# Substitutions in a nanobody against a DUF7336 domain

The nanobody covered a helical face of a DUF7336 domain-containing protein from Myxococcia, along with the adjoining loop. This surface offered two basic side chains, an exposed leucine, and a proline beside an aspartate.

Target: MMRKVYVVQHSYEDAEGCDETKFIGVFSSDNAARGAIKRLSLQPGFCERPDDFFVDEYEVDRVHWVEGYVNQFYTPS

Starting nanobody: EVQLVESGGGVVQPGGSLRLSCVASRIGYILEVVAWYRQTPGNQRDWLATINRGRDTVYADSVKGRFTVSRDNAKNTVYLQMNSLRPEDTALYYCRDVVYAYWGQGTLVTVSS

This is the structural model for those sequences.
């Protein structure tokens, strides 16, 4: 049985093009992830960018690679 | 599917006031954290204010002192009171559910002589 986790981040690109990412947490349910957003949404820094919270779902212990790979190097002639 | 619905937009003279309302389209859906935004053509949406269910509020500096966000929890409605309106406040105004990222279609506010 596959378990799922929910990862919450707050992330935006600043005026200089740099990512400003805060890792908020890993949660066992969608409801817990949304609860974190609710608690942080009026806190300093977060409150100015309330639409920059992201919730992403992941499967626990899932390996997406089923075979190996070989690096290709560009070798000019 | 939940949509937010803004209302109360219109045309007003400089120095005037308007009150916008925000409700959810689905009966029984409780608005927890609601943010107000505005947008002019060709520009990003600007965040204005946020209110949670406990009535804690935060405001952008650009509207602090002129705009007030409030809510009536019995009606599940969030309001934006806009006072001392200026021509630069002319925009399409949106409310947004911050927790689940639902948007409204916007209500137009025009401030002109």
């Amino acid at each position: 049985m596959m378990r799922k986790v929910y990862v919450v981040q707050h992330s935006y690109e600043d005026a200089e093009g740099c990512d400003e990412t805060k890792f908020i947490g890993v949660f066992s349910s969608d409801n817990a992830a949304r609860g974190a957003i609710k608690r942080l949404s009026l806190q300093p820094g977060f409150c100015e960018r309330p639409d920059d919270f992201f919730v992403d779902e992941y499967e626990v212990d899932r390996v997406h690679w089923v075979e190996g790979y070989v690096n290709q190097f560009y070798t000019p002639s | 599917e939940v949509q937010l619905v803004e209302s109360g937009g219109g045309v007003v003279q400089p120095g005037g006031s308007l009150r916008l309302s925000c409700v959810a389209s689905r009966i029984g859906y409780i608005l927890e954290v609601v943010a107000w935004y505005r947008q002019t053509p060709g520009n990003q949406r600007d965040w204005l204010a946020t209110i949670n269910r406990g009535r804690d509020t935060v405001y952008a500096d650009s509207v602090k002192g002129r705009f007030t966000v409030s809510r009536d929890n019995a009606k599940n409605t969030v309001y934006l009171q806009m006072n001392s309106l200026r021509p630069e406040d002319t925009a399409l105004y949106y409310c947004r559910d911050v927790v689940y990222a639902y948007w409204g279609q916007g209500t137009l506010v025009t401030v002109s002589s």

All structures and binding changes here were computed, and none was measured. Numbering runs sequentially along each chain, without an antibody scheme.

Initially, the binder's CDR1 met target K38 through a salt bridge from E32 and packing from V33. In CDR2, T50, N52 and V58 gathered around target L42. In CDR3, V99 and Y100 lay against target R34, while R96 and V98 joined framework Y37 and W47 along the target's C47 to D51 stretch. Each design was made from, and compared with, the working design, the best one up to that point.

## E32M, V33M and D56I

The variant with E32M, V33M and D56I was predicted to bind much more weakly than the starting nanobody, which remained the working design. It could not be placed reliably on the target. Methionine cannot reproduce E32's salt bridge to target K38, a plausible cost, but V33 beside that lysine and D56 near target L42 had changed too.

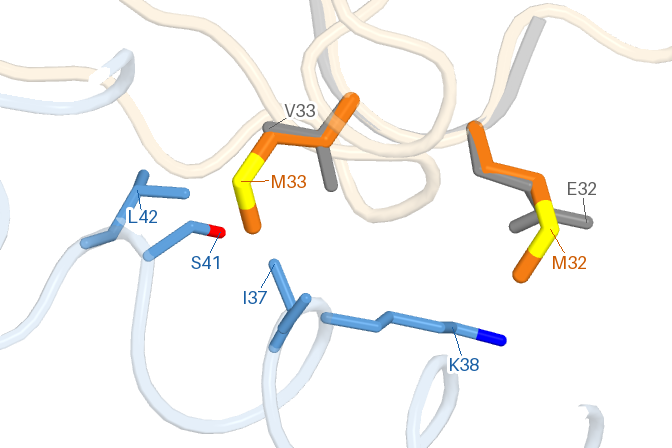
V33M and E32M laid onto the earlier pose near target I37, K38, S41 and L42, with old side chains gray, new ones orange and target residues blue. Here and below, any dashes link polar atoms that lie close in one sampled model; some don't hold up in repeat predictions, and the text doesn't count them.

## E32D, R53L and V99I

Modelled with the target, the E32D, R53L and V99I variant was seemingly a stronger binder, and it became the working design. The shorter D32 kept the salt bridge and also nestled against target K38. I99 retained valine's backbone hydrogen bond to target R34 and its packing with R34 and K38. Position 53 had no lasting contact before or after. A snugger fit at the lysine may have helped, though no substitution was isolated.

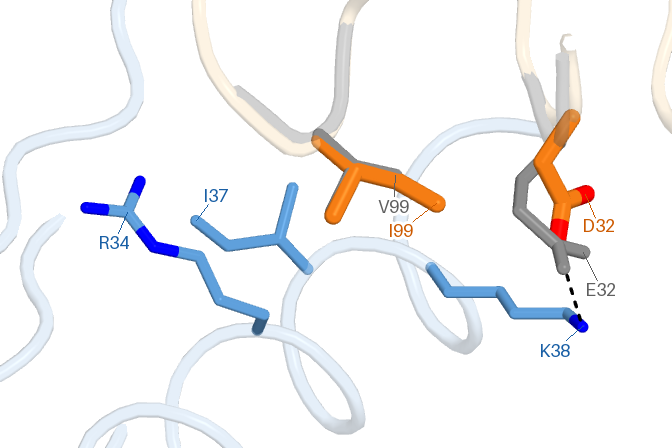
V99I and E32D beside target R34, I37 and K38.

## N52Q, I99V and Y100W

With N52Q, I99V and Y100W, the predicted complex seemed far more loosely bound, and the design was dropped. Q52 reached target K38 as well as L42, W100 touched target D30 as well as R34, and V99 kept isoleucine's contacts. Binder R55 also met L42, but V33 left K38 and V58 left L42. The larger side chains may have displaced useful packing.

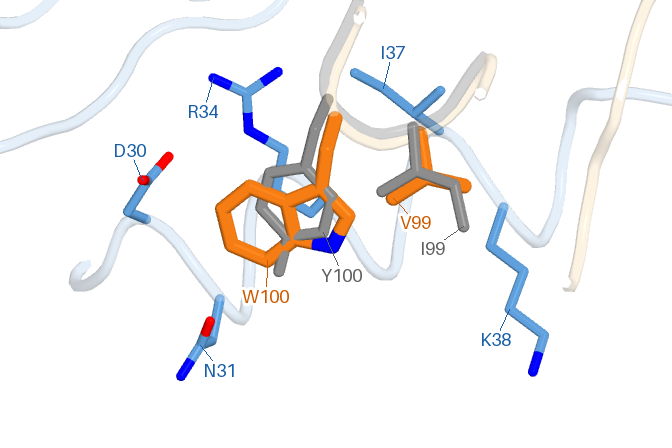
I99V and Y100W with target D30, N31, R34, I37 and K38.

## D32E, V58A and I99V

Carrying D32E, V58A and I99V, the modelled complex appeared less stable than the working design and was set aside. Positions 32 and 99 kept their interactions. Valine at 58 had spanned target L42 and C47, whereas alanine reached only C47, making lost hydrophobic cover one possible cause.

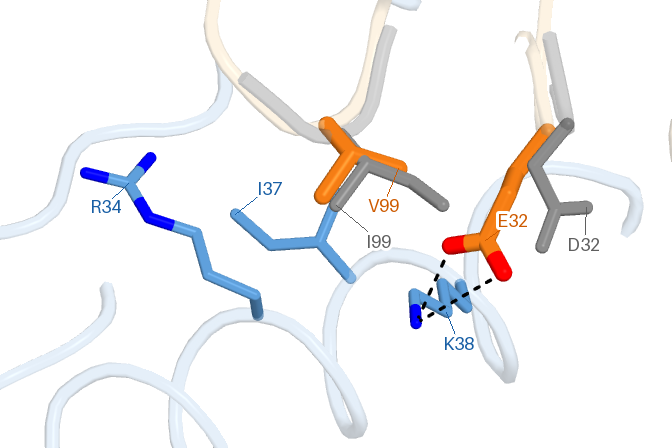
I99V and D32E near target R34, I37 and K38.

## D32H

Binding of the D32H variant was computed to be much weaker, and aspartate stayed. No dependable binding arrangement emerged. D32 had both touched target K38 and paired with its charge, while histidine is bulkier and mostly neutral. This lone substitution suggested that the lysine needed an acidic partner.

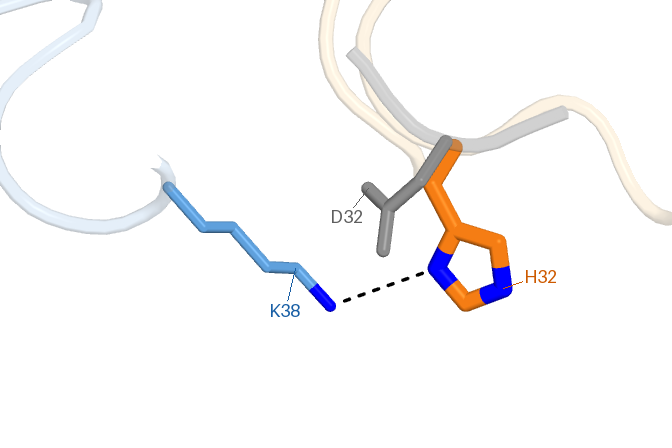
D32H and target K38.

## V58M

In the model, V58M seemingly made a weaker binder, so valine was retained. Methionine touched the same target residues, L42 and C47, and the contacts did not explain the decline. Together with the alanine design, it hinted that a compact, branched side chain fitted this spot better than a smaller or a long, flexible one.

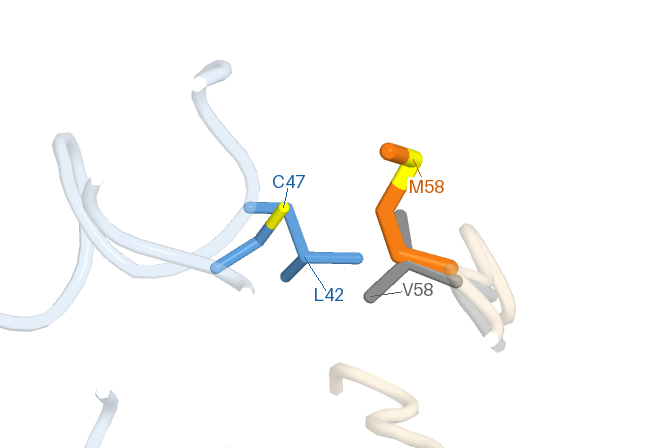
V58M beside target L42 and C47.

## V58E, I99Y and Y100Q

With V58E, I99Y and Y100Q, the complex was predicted to be far looser, and none was kept. Its geometry was too uncertain to read contacts from. The design put a charge where valine had covered target L42 and C47, a large ring where isoleucine had met target R34 and K38, and an amide in place of the ring against R34. Any of these could have been costly.

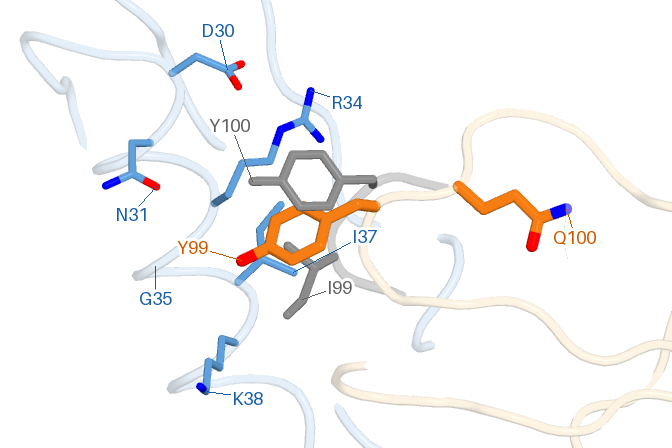
I99Y and Y100Q superimposed on the earlier pose, by target D30, N31, R34, G35, I37 and K38.

## D32E, T57S and V98I

The complex carrying D32E, T57S and V98I appeared less stable in the prediction and was not pursued. E32 kept the salt bridge to target K38 but lacked aspartate's packing. Position 57 still grazed target L42, and position 98 still rested on target P50. Binder I99 gained target I37, while R96 lost its hydrogen bond to the P50 backbone. Either loss might have outweighed that gain.

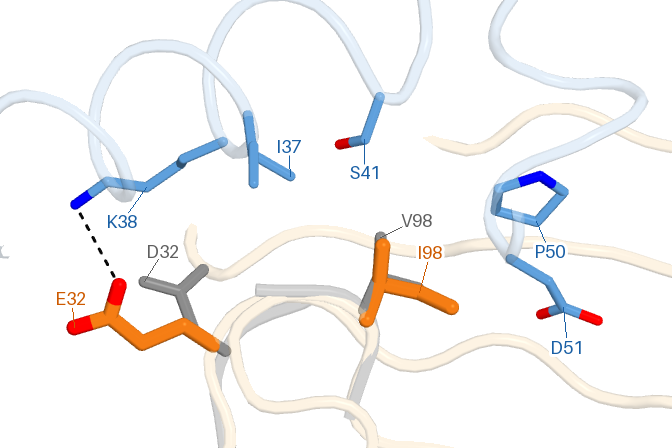
V98I and D32E with target I37, K38, S41, P50 and D51.

## A35L, R96F and I99V

The A35L, R96F and I99V variant had much weaker predicted binding and was discarded. The model found no convincing placement for it. A35 had only brushed target P50, and leucine may have crowded that space. Phenylalanine also replaced an arginine that had bonded to the P50 backbone and leaned on target D51, so the cause stayed open.

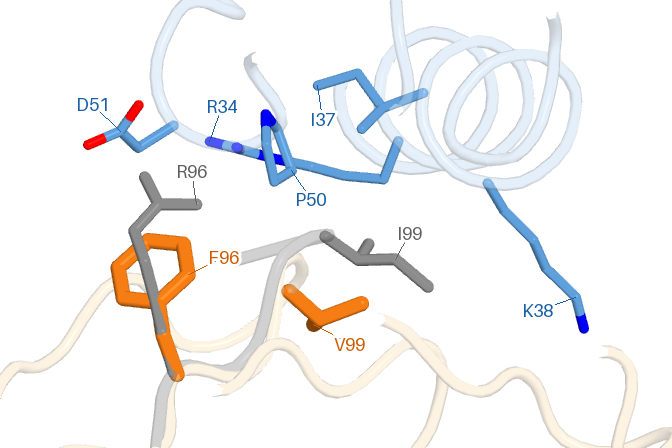
I99V and R96F overlaid on the earlier pose, with target R34, I37, K38, P50 and D51.

## D32S, V33T and Y100W

Modelled against the target, the D32S, V33T and Y100W variant was seemingly a far weaker binder and was rejected. Its position on the target was unresolved. Serine removed the charge facing target K38, threonine made the neighboring contact more polar, and tryptophan enlarged the ring by target R34. The result agreed with a need for an acid at 32 without separately testing it.

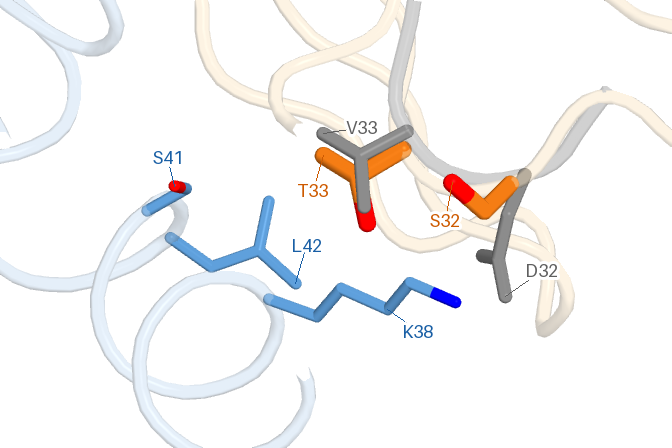
V33T and D32S with target K38, S41 and L42.

## I30N, V34I and R96Y

With I30N, V34I and R96Y, the computed complex seemed more tightly bound, and this became the working design. Binder positions 30 and 34 made no persistent target contact in either form. Y96 lay against target D51 but gave up arginine's hydrogen bond to the P50 backbone, and binder V33 left target K38. These losses did not account for the gain. The ring may have fitted better, or the CDR1 substitutions may have helped shape their loop.

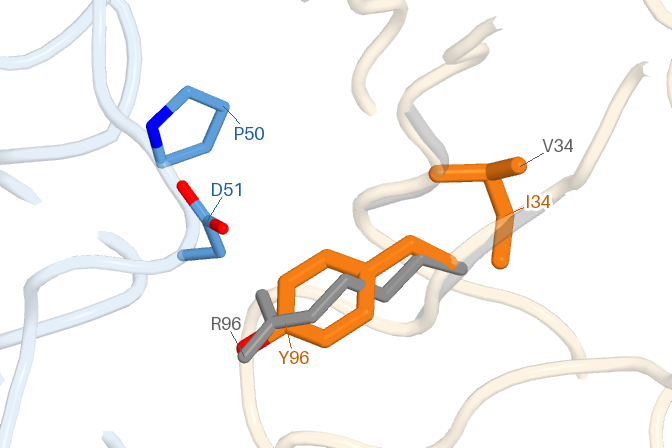
R96Y and V34I with target P50 and D51.

## I34V, V98T and I99T

Carrying I34V, V98T and I99T, the predicted complex appeared much less stable, and the working design stood. Position 34 remained out of contact, T98 still met target P50, and T99 kept its interactions with target R34 and K38. Binder V33 even regained K38, and W47 hydrogen-bonded to the target's C47 backbone. The contacts offered no explanation, though hydroxyls in formerly nonpolar packing sites may have been unfavorable.

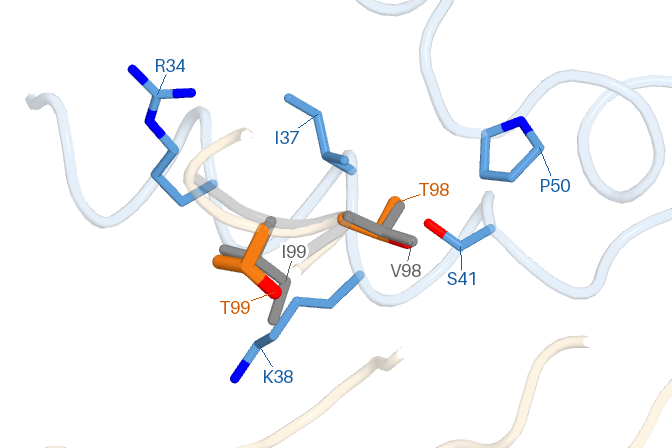
I99T and V98T near target R34, I37, K38, S41 and P50.

## D56Y

For D56Y, binding was predicted to be much weaker, so aspartate remained. The variant had no trustworthy docked structure. D56 had only skimmed target L42, too little to explain such a drop. A small polar residue here may instead have supported the shape of CDR2.

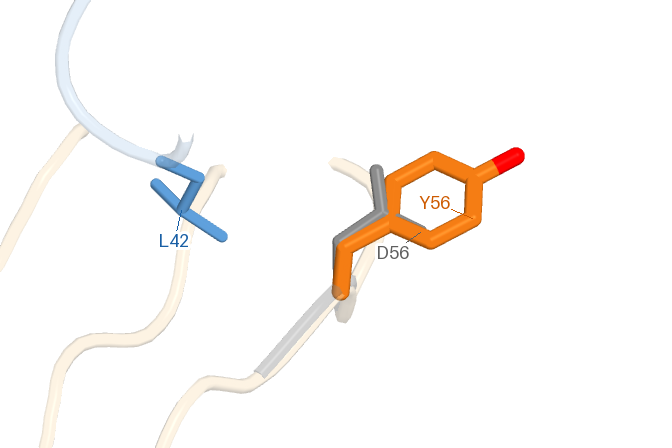
D56Y placed on the earlier pose beside target L42.

## I34V, Y96R and I99V

The I34V, Y96R and I99V variant, modelled in complex, was seemingly a far weaker binder and was abandoned. R96 touched target D51 as tyrosine had and added a salt bridge to it. V34 stayed off the target, V99 preserved its contacts, and binder V33 returned to target K38. An extra charge pair evidently did not guarantee a better prediction, perhaps because burying charges costs them their water.

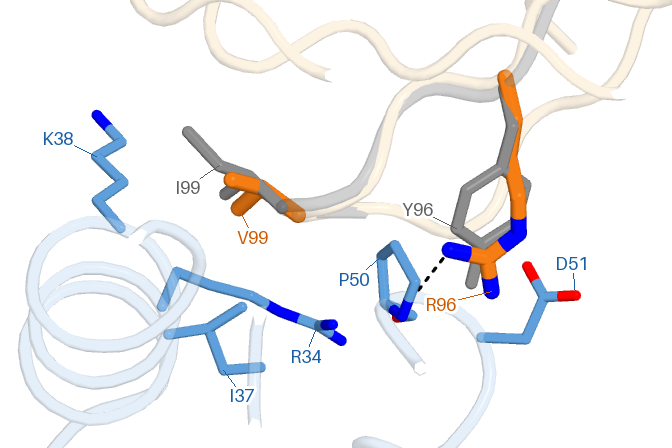
I99V and Y96R with target R34, I37, K38, P50 and D51.

## Y96H, I99V and Y100F

With Y96H, I99V and Y100F, the modelled complex seemed much more loosely bound, and nothing carried forward. H96 still met target D51, V99 and F100 kept their predecessors' contacts around target R34, and binder V33 again touched K38. The contacts did not explain the result. Tyrosine's reach or hydroxyl may have mattered at 96, 100 or both.

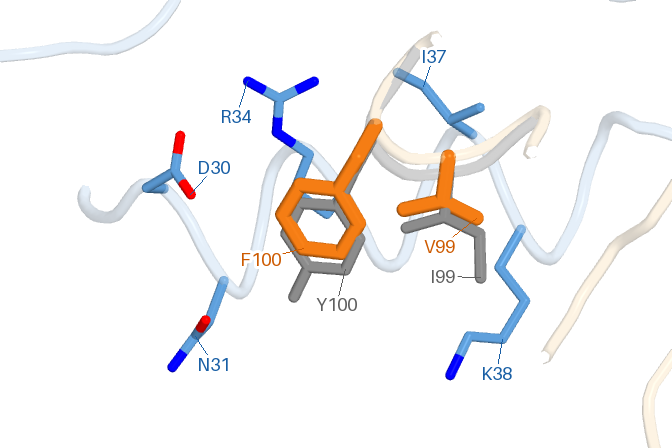
I99V and Y100F by target D30, N31, R34, I37 and K38.

## N52D, D56G and Y100R

Carrying N52D, D56G and Y100R, the complex appeared far less stable by prediction and was dropped. No reliable interface could be modelled. N52D put a charge next to hydrophobic target L42, glycine could have loosened CDR2, and Y100R set a positive charge by target R34. Their effects could not be separated.

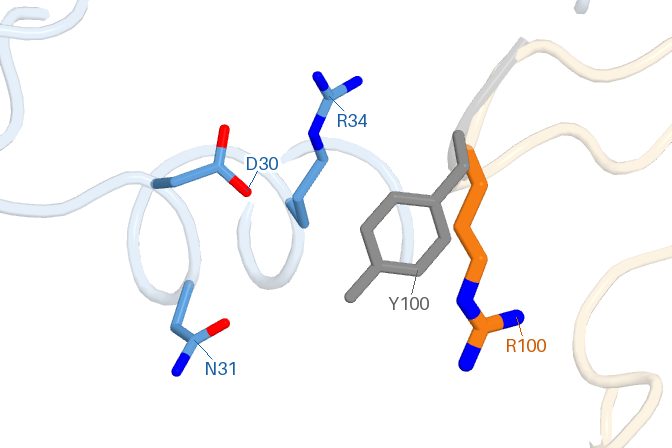
Y100R mapped onto the earlier pose near target D30, N31 and R34.

## D56N, Y96F and I99L

The variant with D56N, Y96F and I99L showed weaker computed binding and was not adopted. N56 still brushed target L42, F96 still lay on target D51, and binder V33 regained K38. L99 kept the backbone hydrogen bond and the K38 contact, but traded packing with target R34 for I37. That shift or the missing hydroxyl at 96 could have contributed.

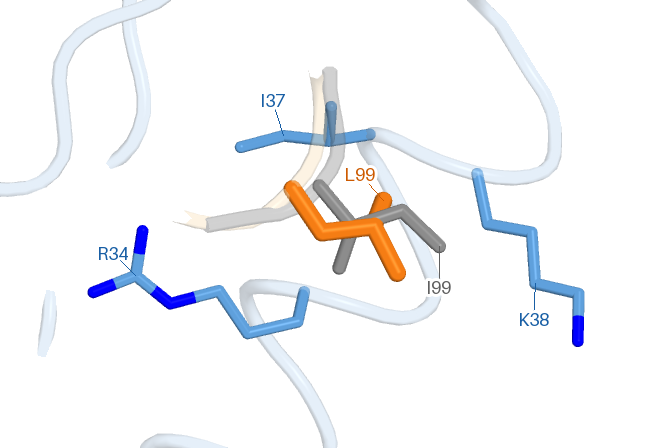
I99L with target R34, I37 and K38.

## I99V

Modelled on its own, I99V seemingly made no real difference to binding, and isoleucine stayed. Both residues hydrogen-bonded through the backbone to target R34 and sat against R34 and K38. This suggested that the earlier declines involving I99V came mainly from the accompanying substitutions, and that V99I had contributed little when first introduced.

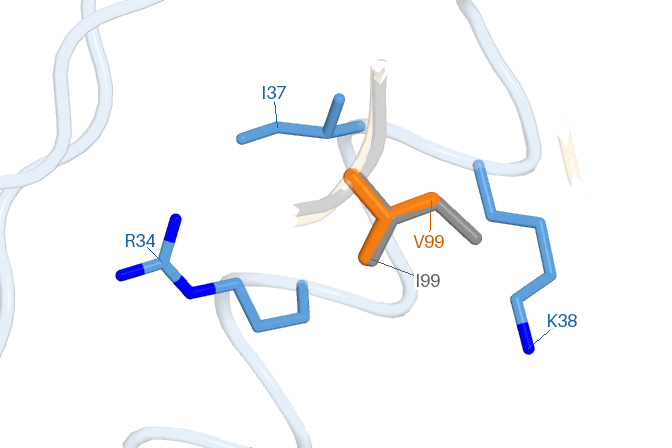
I99V beside target R34, I37 and K38.

## T50S

With T50S, the predicted complex seemed more tightly bound, and serine entered the working design. Threonine had pressed against target L42, whereas serine only lightly touched L42, C47 and P50. Removing a methyl group may have let the surrounding binder residues settle closer to the target.

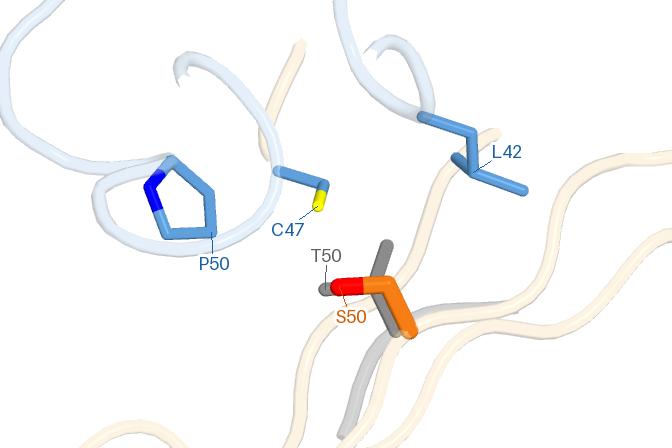
T50S near target L42, C47 and P50.

## The resulting nanobody

The best design overall carried I30N, E32D, V34I, T50S, R53L, R96Y and V99I. It was predicted to bind much more strongly than the start, with a confidently modelled interface.

Final sequence: EVQLVESGGGVVQPGGSLRLSCVASRIGYNLDVIAWYRQTPGNQRDWLASINLGRDTVYADSVKGRFTVSRDNAKNTVYLQMNSLRPEDTALYYCYDVIYAYWGQGTLVTVSS

Compared with the starting complex, target P50 had gained packing from binder A35 and Y37. Target D51 received a further hydrogen bond from Y37 and contact from W103. Binder W47 hydrogen-bonded to the target's C47 backbone, and V98 reached target F53.

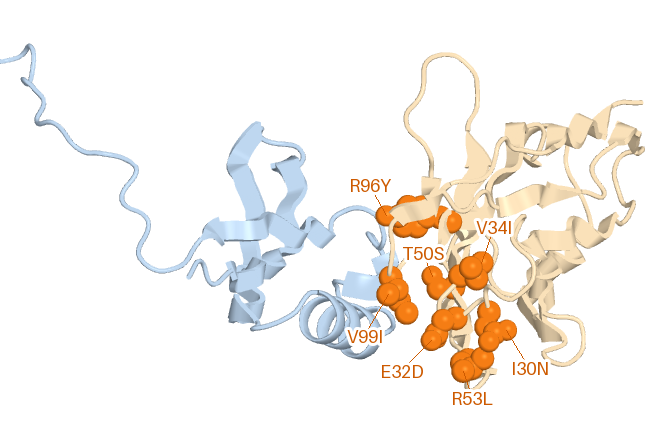
The whole final complex, with the target pale blue, the binder pale orange and side chains that differ from the start as orange spheres.

## What the predictions favored

Along the target's helix, the predictions favored an acid at binder position 32, probably aspartate, to pair with K38. Isoleucine or valine at 99 packed with target R34 and K38 while its backbone bonded to R34. Tyrosine at 100 completed that contact, and every design replacing it fared much worse, though always with other changes present.

Around target L42 and C47, modest side chains were preferred: serine at 50, valine at 58 and the original asparagine at 52. Around target P50 and D51, the favored design combined small nonpolar A35 and V98 with aromatic Y37, W47, Y96 and W103. The case for Y96 came only from combined substitutions, and I34 may have shared the credit.

The clearest things to avoid were histidine at 32, tyrosine at 56 and methionine at 58, each unfavorable alone. Grouped substitutions also cautioned against other uncharged residues at 32, new charges beside target L42, and threonines at 98 and 99. Added contacts often accompanied weaker predicted binding, so this surface appeared to reward close fit more than extra bulk.